# Side-chain changes in a minibinder against a Tissierellia response regulator

The target is a response regulator transcription factor from Tissierellia.

Target sequence: MKSKTITIMLADSHPICLYGLKHIIESQENLSVISTARKENDIIEKALLTNPDILIIDPKLNDGDGFKSIRILKERGCKAKIILLLENICSERYMQASKINIEGYILKTAELDKILYSIREVNSGAIFIDENIEKELKHSDECINMSKLENQRLNILSQREFEILRLVASGLRNKTIAEQLYISEKTVKNHLTRIFKKIEVNDRVQATLFAIRAGMI

Starting binder sequence: QSLREEFRRALRQLRNFEDMSPSQQHQSIFQGRLLLFVLRARGVMDEADIRALERLVRRWRRRLRQ

Modelled complex:
Amino acid sequence: MKSKTITIMLADSHPICLYGLKHIIESQENLSVISTARKENDIIEKALLTNPDILIIDPKLNDGDGFKSIRILKERGCKAKIILLLENICSERYMQASKINIEGYILKTAELDKILYSIREVNSGAIFIDENIEKELKHSDECINMSKLENQRLNILSQREFEILRLVASGLRNKTIAEQLYISEKTVKNHLTRIFKKIEVNDRVQATLFAIRAGMI
Amino acid sequence: QSLREEFRRALRQLRNFEDMSPSQQHQSIFQGRLLLFVLRARGVMDEADIRALERLVRRWRRRLRQ
Repeated sequence: MKSKTITIMLADSHPICLYGLKHIIESQENLSVISTARKENDIIEKALLTNPDILIIDPKLNDGDGFKSIRILKERGCKAKIILLLENICSERYMQASKINIEGYILKTAELDKILYSIREVNSGAIFIDENIEKELKHSDECINMSKLENQRLNILSQREFEILRLVASGLRNKTIAEQLYISEKTVKNHLTRIFKKIEVNDRVQATLFAIRAGMI
Repeated sequence: QSLREEFRRALRQLRNFEDMSPSQQHQSIFQGRLLLFVLRARGVMDEADIRALERLVRRWRRRLRQ
């Protein structure tokens, strides 16, 4: 026996990802994909059954959370080293992953040869972190924070104010809004003044953009 | 046969790229890159078709890097 084969399990909800990753990995000497899984419970079952050296997993599963599968595997004594293959990741999830001793972090935007490199680094006992993880953390955190702020401001609006804002964002003029709601144009303008103050915008264009970002339309 | 279906699906996804969420965009590019590798290794498709998929993958990957 000349050298030991590194055994790999792949977990991803997308069949083409499993098929393609298996093909790339098995093009390399001494790498073998011994198992694949798409679903939360299958990951647990097959990893315990086959005991791979490395589990490469996209934790964003169609049926659940791959981090839950990883936690259960570690609780049950699975010794597989874990490489996350990520579409994105926010700071909260990164902190959760660091607490359970993940050995590899790779973005799906990375060059495919980086995946092969990470397998060998992690198998040798190293930790591998894609150099672009910090940039992805900032981007994902910014998107989450923006959505939270906008939703908080919407909760301040009364039912009538919410309806008026939706009509504004749909492109209706004050006269048309007044007709639809059976109120005067002056009353619509008074409502808009309060709405703009509550959602912290200065004009109708900003209000429309706010409504689009908040998912009102 | 199933690779031909995956090829057609990948083309449809990448032609609708701008309508996808950022996460779906990254996923569709990743899947396209994997599929290109497989198609070339297996040699089951016309090179012109493979290059058409490759041009779309490269175009959208470049767009996202900007």

All structures and binding effects described here are predicted by computation, and none is an experimental measurement.

## Leu34→Lys

In short, Leu34→Lys is predicted to weaken binding. In the starting design, the first reference, Leu34 lies on the binder's second helix against target Cys17, Gly20, Leu21 and Leu112. The lysine variant cannot be placed reliably on the target, so its contacts are unknown. A charged amino group is presumably costly to bury in such a nonpolar patch. Leucine stays.

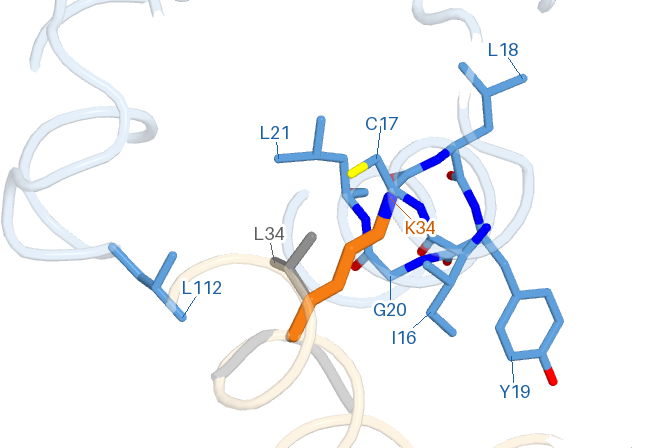
Leu34→Lys near target Cys17, Gly20, Leu21 and Leu112, with the variant laid onto the earlier pose, the old side chain gray, the new one orange and target residues blue. These views use one predicted model apiece and draw its polar contacts as dashes; a bond that most other predictions lack is treated as absent in the text.

## Gln27→Gly

The prediction for Gln27→Gly is that binding goes down. Gln27, on the second helix, hydrogen-bonds to target His14, Glu87 and Lys108, and with glycine the arrangement of the complex becomes uncertain. Glycine removes the side chain and also tends to loosen a helix, and this variant cannot separate the two effects. The reference is unchanged.

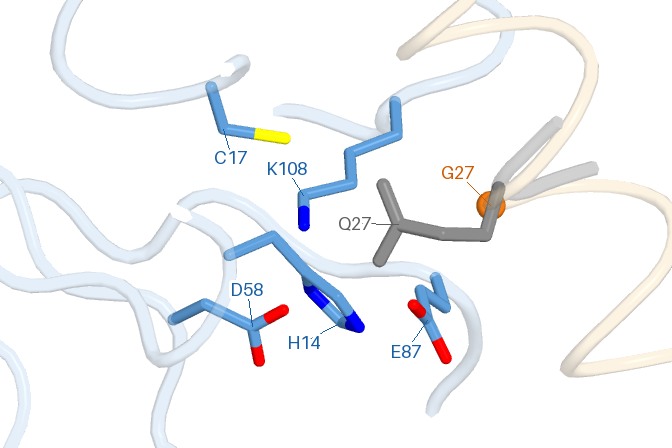
Gln27→Gly beside target His14, Glu87 and Lys108.

## Phe37→Tyr

For the Phe37→Tyr variant, computed binding shows a gain over the reference. Both rings rest against target His23 and Ile24 from the later part of the second helix, while binder Arg42 loses its packing against His23. The contacts do not explain the gain, although a ring with a polar tip may suit a partly exposed site. This variant becomes the reference.

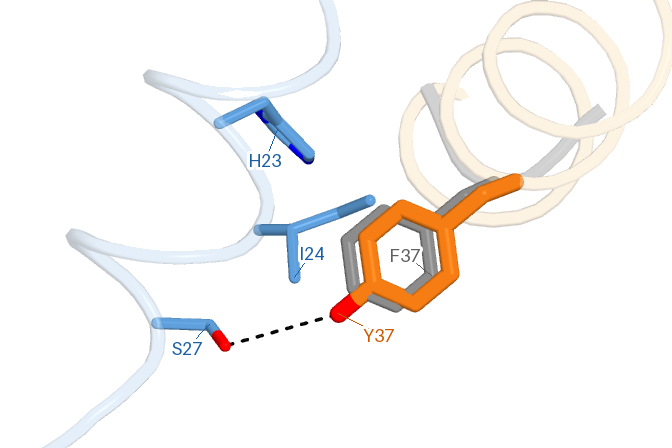
Phe37→Tyr with target His23, Ile24 and Ser27.

## His26→Val

Following His26→Val, the binder is predicted to bind much more strongly. His26, early in the second helix, hydrogen-bonds to the backbone of target Glu87 and touches Thr109. Valine gives up that bond and fits against Glu87, Lys108 and Thr109, while binder Ser23 and Gln27 also lose their hydrogen bonds to Glu87.

Even charged and polar residues have nonpolar carbons, and a compact branched side chain can nestle among them. That fit appears to be worth more here than the lost bonds. Val26 joins Tyr37 in the reference.

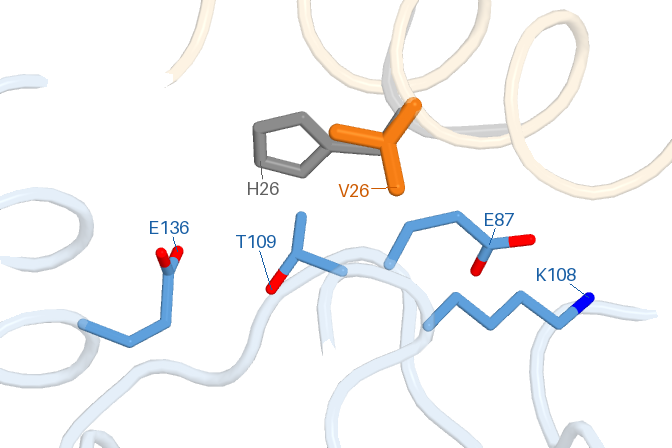
His26→Val among target Glu87, Lys108 and Thr109.

## Glu47→Pro

Put briefly, Glu47→Pro is expected to leave binding unchanged. Neither residue makes a lasting contact with the target. Proline often disrupts helices, but this position lies near the start of the binder's third helix, where its ring is probably easier to accommodate. Glutamate is retained.

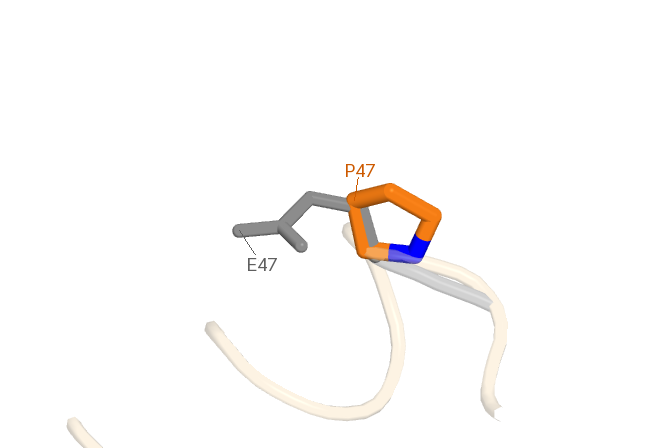
Glu47→Pro, with no target residue close enough to be drawn.

## Leu34→Tyr

With Leu34→Tyr, predicted binding falls sharply. Leucine's contacts with target Cys17, Gly20, Leu21 and Leu112 give way to a complex with no dependable geometry. Tyrosine's rigid ring is probably too large for the space, and its hydroxyl may lack a partner. Together with the lysine variant, this suggests a site selective for both size and nonpolar character. Leu34 remains.

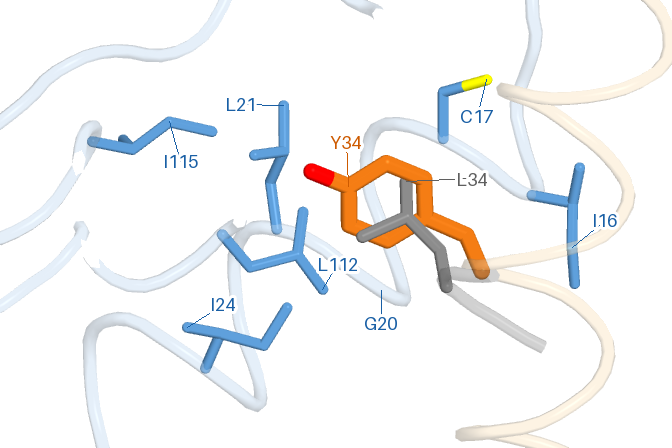
Leu34→Tyr near target Cys17, Gly20, Leu21 and Leu112.

## Leu35→Ile

The Leu35→Ile variant is computed to bind on a par with the reference. Leu35, on the second helix, only grazes target Ile16, and isoleucine makes fuller contact with it. Rearranging the same nonpolar atoms at this seemingly peripheral site brings no evident benefit, and the change is not carried forward.

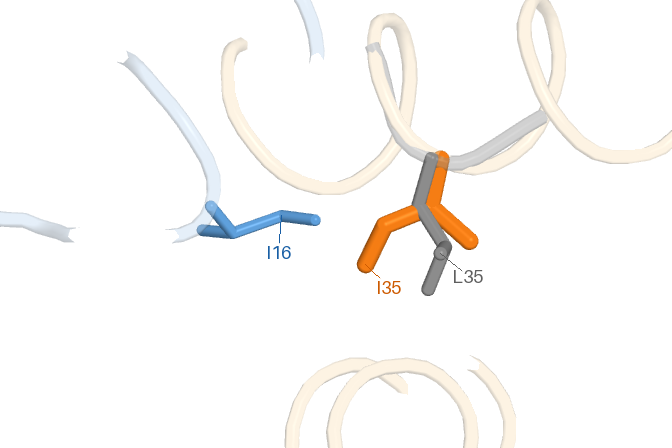
Leu35→Ile next to target Ile16.

## Val26→Ala

After Val26→Ala, the binder is expected to hold the target more weakly. Valine lies against target Glu87, Lys108 and Thr109, whereas alanine just brushes Glu87 and Thr109. Binder Ser23 regains its hydrogen bond to Glu87 and Gln27 touches that residue again, without making up the loss. Valine's advantage therefore seems to depend on filling space, beyond simply removing histidine. Val26 is kept.

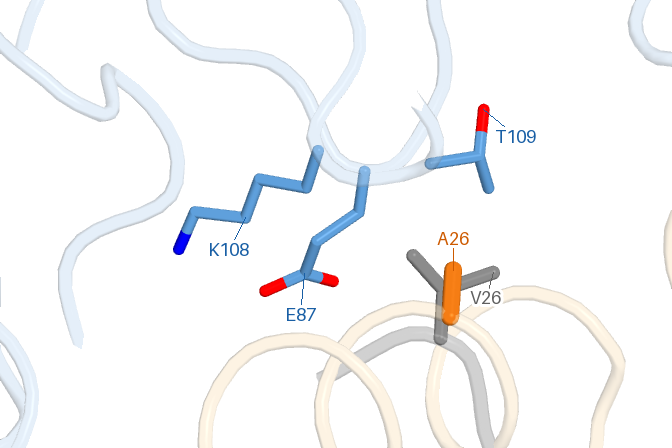
Val26→Ala among target Glu87, Lys108 and Thr109.

## Ser23→Phe

The predicted result of Ser23→Phe is weaker binding. Ser23, near the start of the second helix, hydrogen-bonds to target Lys60. Phenylalanine replaces that bond with packing against Lys60 and Glu87, while binder Gln27 gains a hydrogen bond to Glu87 and loses its packing against Lys108. A bulky ring may be a poor substitute for a hydroxyl among these charged groups. Serine stays.

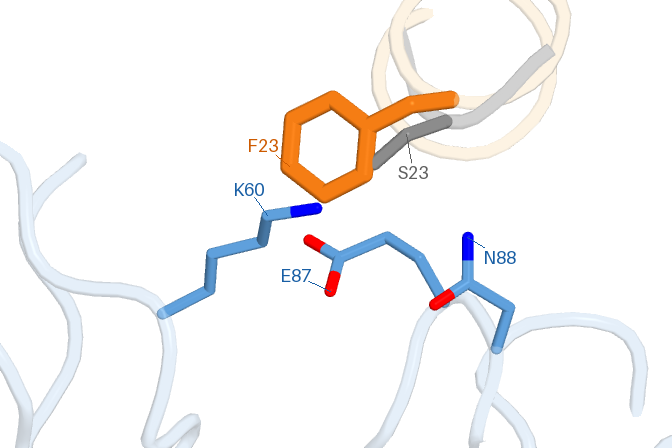
Ser23→Phe beside target Lys60, Glu87 and Asn88.

## Val38→His

The prediction for Val38→His is a steep drop in binding. Val38, on the second helix, sits against target Tyr19 and His23, and the histidine variant has no trustworthy placement on the target. A larger, polar ring plausibly crowds the spot where the binder's helix meets the target's. The reference keeps valine.

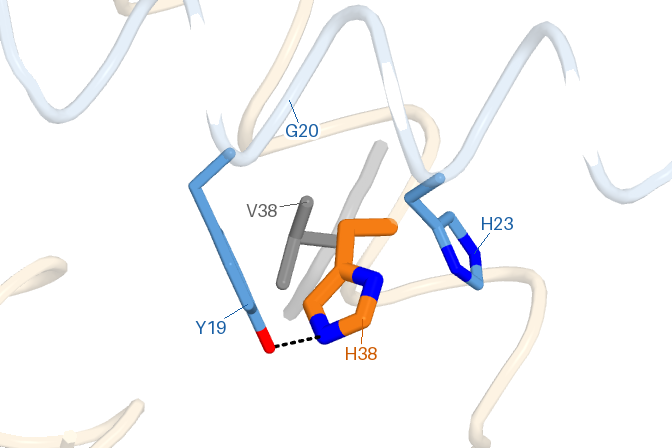
Val38→His near target Tyr19, Gly20 and His23.

## Val26→Ile

For the Val26→Ile variant, modelled binding is level with the reference. Isoleucine keeps the contacts with target Glu87 and Thr109, though not the one with Lys108. Both side chains are nonpolar and branch close to the backbone, which may provide the bulk that alanine lacks. The extra carbon adds no apparent value, so valine remains.

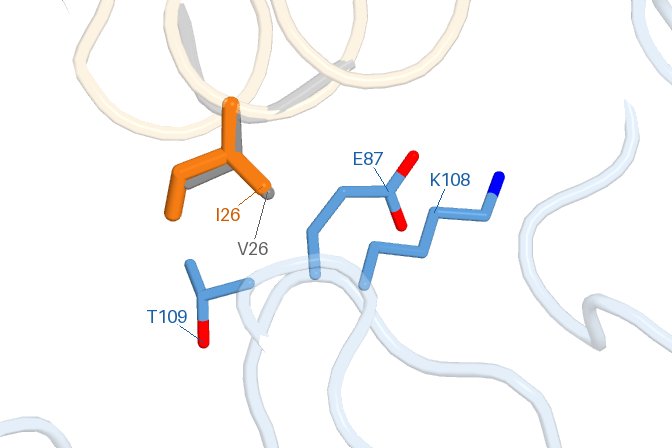
Val26→Ile among target Glu87, Lys108 and Thr109.

## Arg33→Lys

Following Arg33→Lys, the binder is predicted to bind about as strongly as before. From the middle of the second helix, Arg33 hydrogen-bonds to the backbone of target Lys108 and Ala110 and leans on Leu112. Lysine preserves the Ala110 bond and the Leu112 contact, while binder Arg61 loses its bond to the backbone of target Thr109. A long stem ending in a positive hydrogen-bond donor seems sufficient. Arginine is retained.

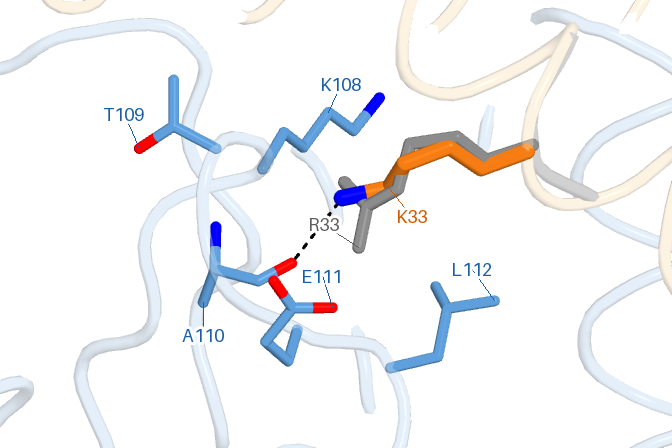
Arg33→Lys along target Lys108, Ala110 and Leu112.

## Gln27→Asp

In short, Gln27→Asp makes little difference to computed binding. In the present reference, Gln27 touches and hydrogen-bonds to target His14 and Lys108. Aspartate forms a salt bridge with Lys108 but brings its negative charge close to target Asp58 and Glu87, so attraction and repulsion may roughly cancel. Elsewhere, binder Leu3 gains contact with target Tyr19, and binder Ser23 bonds to Glu87. Glutamine stays.

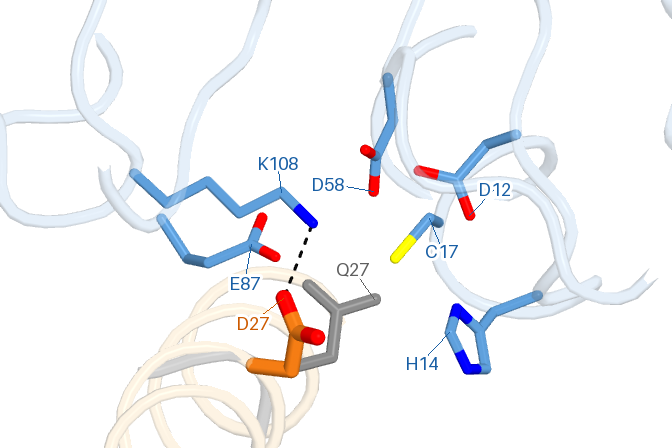
Gln27→Asp with target His14, Asp58, Glu87 and Lys108.

## Gln1→Met

The prediction for Gln1→Met is that binding goes up. Glutamine at the binder's N-terminus, outside the first helix, has no persistent target contact. Methionine settles against target Pro15, Ile16 and Tyr19, and its flexible, nonpolar side chain probably helps by covering this hydrophobic surface. The gain comes even though binder Gln27 and Gln31 lose packing against target Lys108 and Cys17, respectively. Met1 joins Val26 and Tyr37 in the reference.

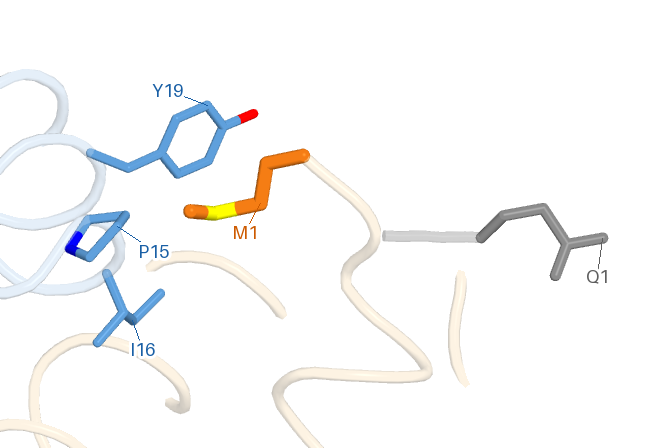
Gln1→Met near target Pro15, Ile16 and Tyr19, with the old binder laid onto the new pose.

## Gln27→Ser

The Gln27→Ser variant is computed to match the reference in binding. Serine gives up the hydrogen bonds to target His14 and Lys108 and touches Glu87 instead. Binder Glu6 and Val38 also lose contact with target Ile16 and His23, respectively. Glutamine's bonds thus appear dispensable in this design. The earlier loss with glycine may reflect helix flexibility or the lack of any side chain, although that variant also still carried His26. Gln27 is kept.

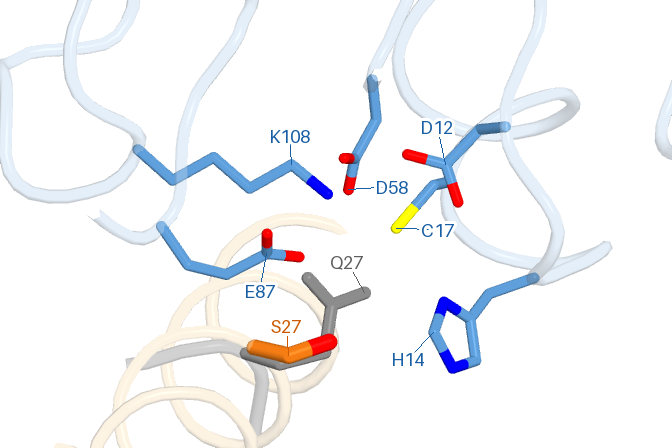
Gln27→Ser with target His14, Glu87 and Lys108.

## Val38→Ala

After Val38→Ala, the binder is expected to bind more weakly. Valine spans target Tyr19 and His23, but alanine reaches only Tyr19, and a new contact between binder Leu3 and Tyr19 does not compensate. Taken with the histidine variant, this suggests a narrow size range in which alanine underfills the site and a polar ring overfills it. Val38 remains.

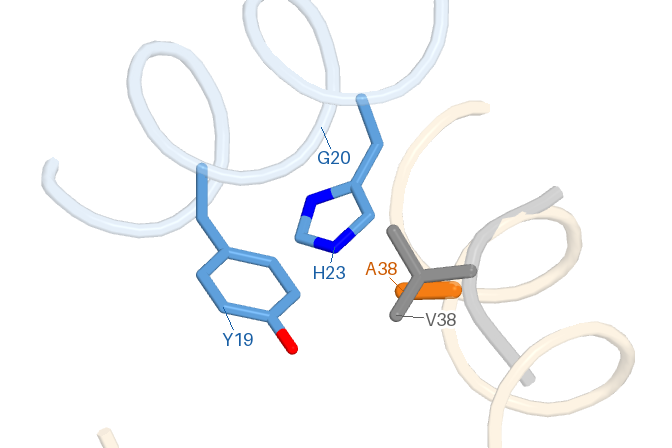
Val38→Ala near target Tyr19, Gly20 and His23.

## Met20→Leu

Met20→Leu has no appreciable effect on predicted binding. The position lies in the loop before the binder's second helix, and neither side chain engages the target steadily. Binder Leu3, Gln27 and Gln31 gain contacts with target Tyr19, Lys108 and Cys17, respectively, while binder Ser23 loses its bond to target Lys60. These indirect shifts bring no net advantage, and methionine stays.

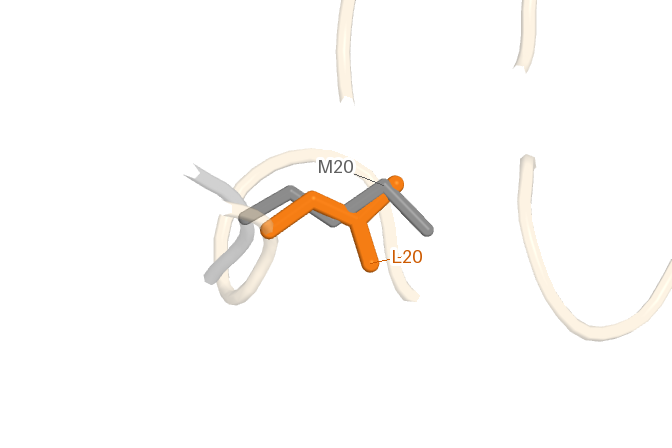
Met20→Leu, with no target residue near enough to be drawn.

## Arg42→Glu

With Arg42→Glu, predicted binding is essentially flat. Arg42, at the end of the second helix, hydrogen-bonds to target Tyr19, and glutamate bonds to both Tyr19 and His23. Tyrosine and histidine can each donate or accept hydrogen bonds, which may explain why reversing the charge is tolerated. The change is not adopted.

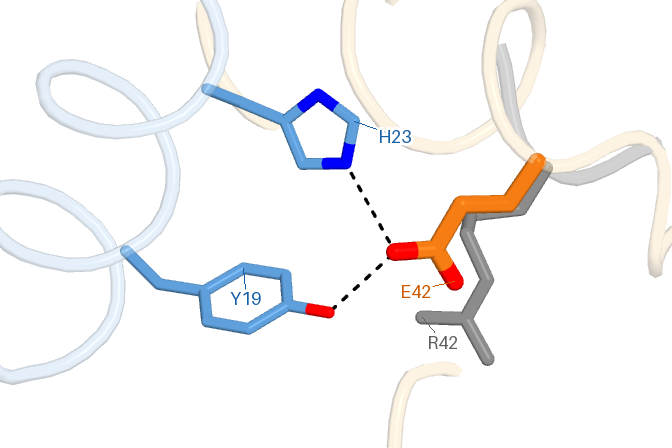
Arg42→Glu beside target Tyr19 and His23.

## The resulting design

The best design carries Gln1→Met, His26→Val and Phe37→Tyr. It is predicted to bind far better than the starting design, and its interface is modelled with confidence.

Final binder sequence: MSLREEFRRALRQLRNFEDMSPSQQVQSIFQGRLLLYVLRARGVMDEADIRALERLVRRWRRRLRQ

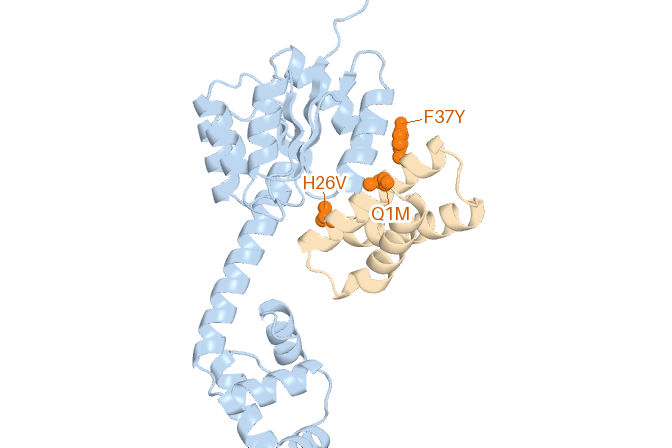
The whole final complex, with the target pale blue, the binder pale orange and the side chains that differ from the start as orange spheres.

## What this target wants from a binder

The predictions favor a helix that presents well-fitted nonpolar side chains along one face. At its center, binder Leu34 covers target Cys17, Gly20, Leu21 and Leu112. Binder Phe30 lies alongside, against target Cys17, Leu85, Lys108, Leu112 and Ile115, although its importance is inferred from contacts alone.

On either side, the predictions favor branched residues of moderate size: valine or isoleucine at binder position 26, against the target loops bearing Glu87 and Thr109, and valine at 38, against target Tyr19 and His23. Tyrosine is preferred to phenylalanine at 37, and methionine at position 1 extends the interface over target Pro15, Ile16 and Tyr19.

The polar positions are mostly more permissive. Binder position 27 accepts glutamine, aspartate or serine, 33 accepts arginine or lysine, and 42 accepts arginine or glutamate. Binder Arg61 and Arg65 form salt bridges with target Glu111, but their contribution is untested.

The predictions disfavor lysine or tyrosine at binder position 34, histidine or alanine at 26 and 38, glycine at 27, and phenylalanine in place of Ser23. Overall, they favor side chains whose size matches the available nonpolar surface, while an added hydrogen bond or salt bridge does not by itself improve computed binding.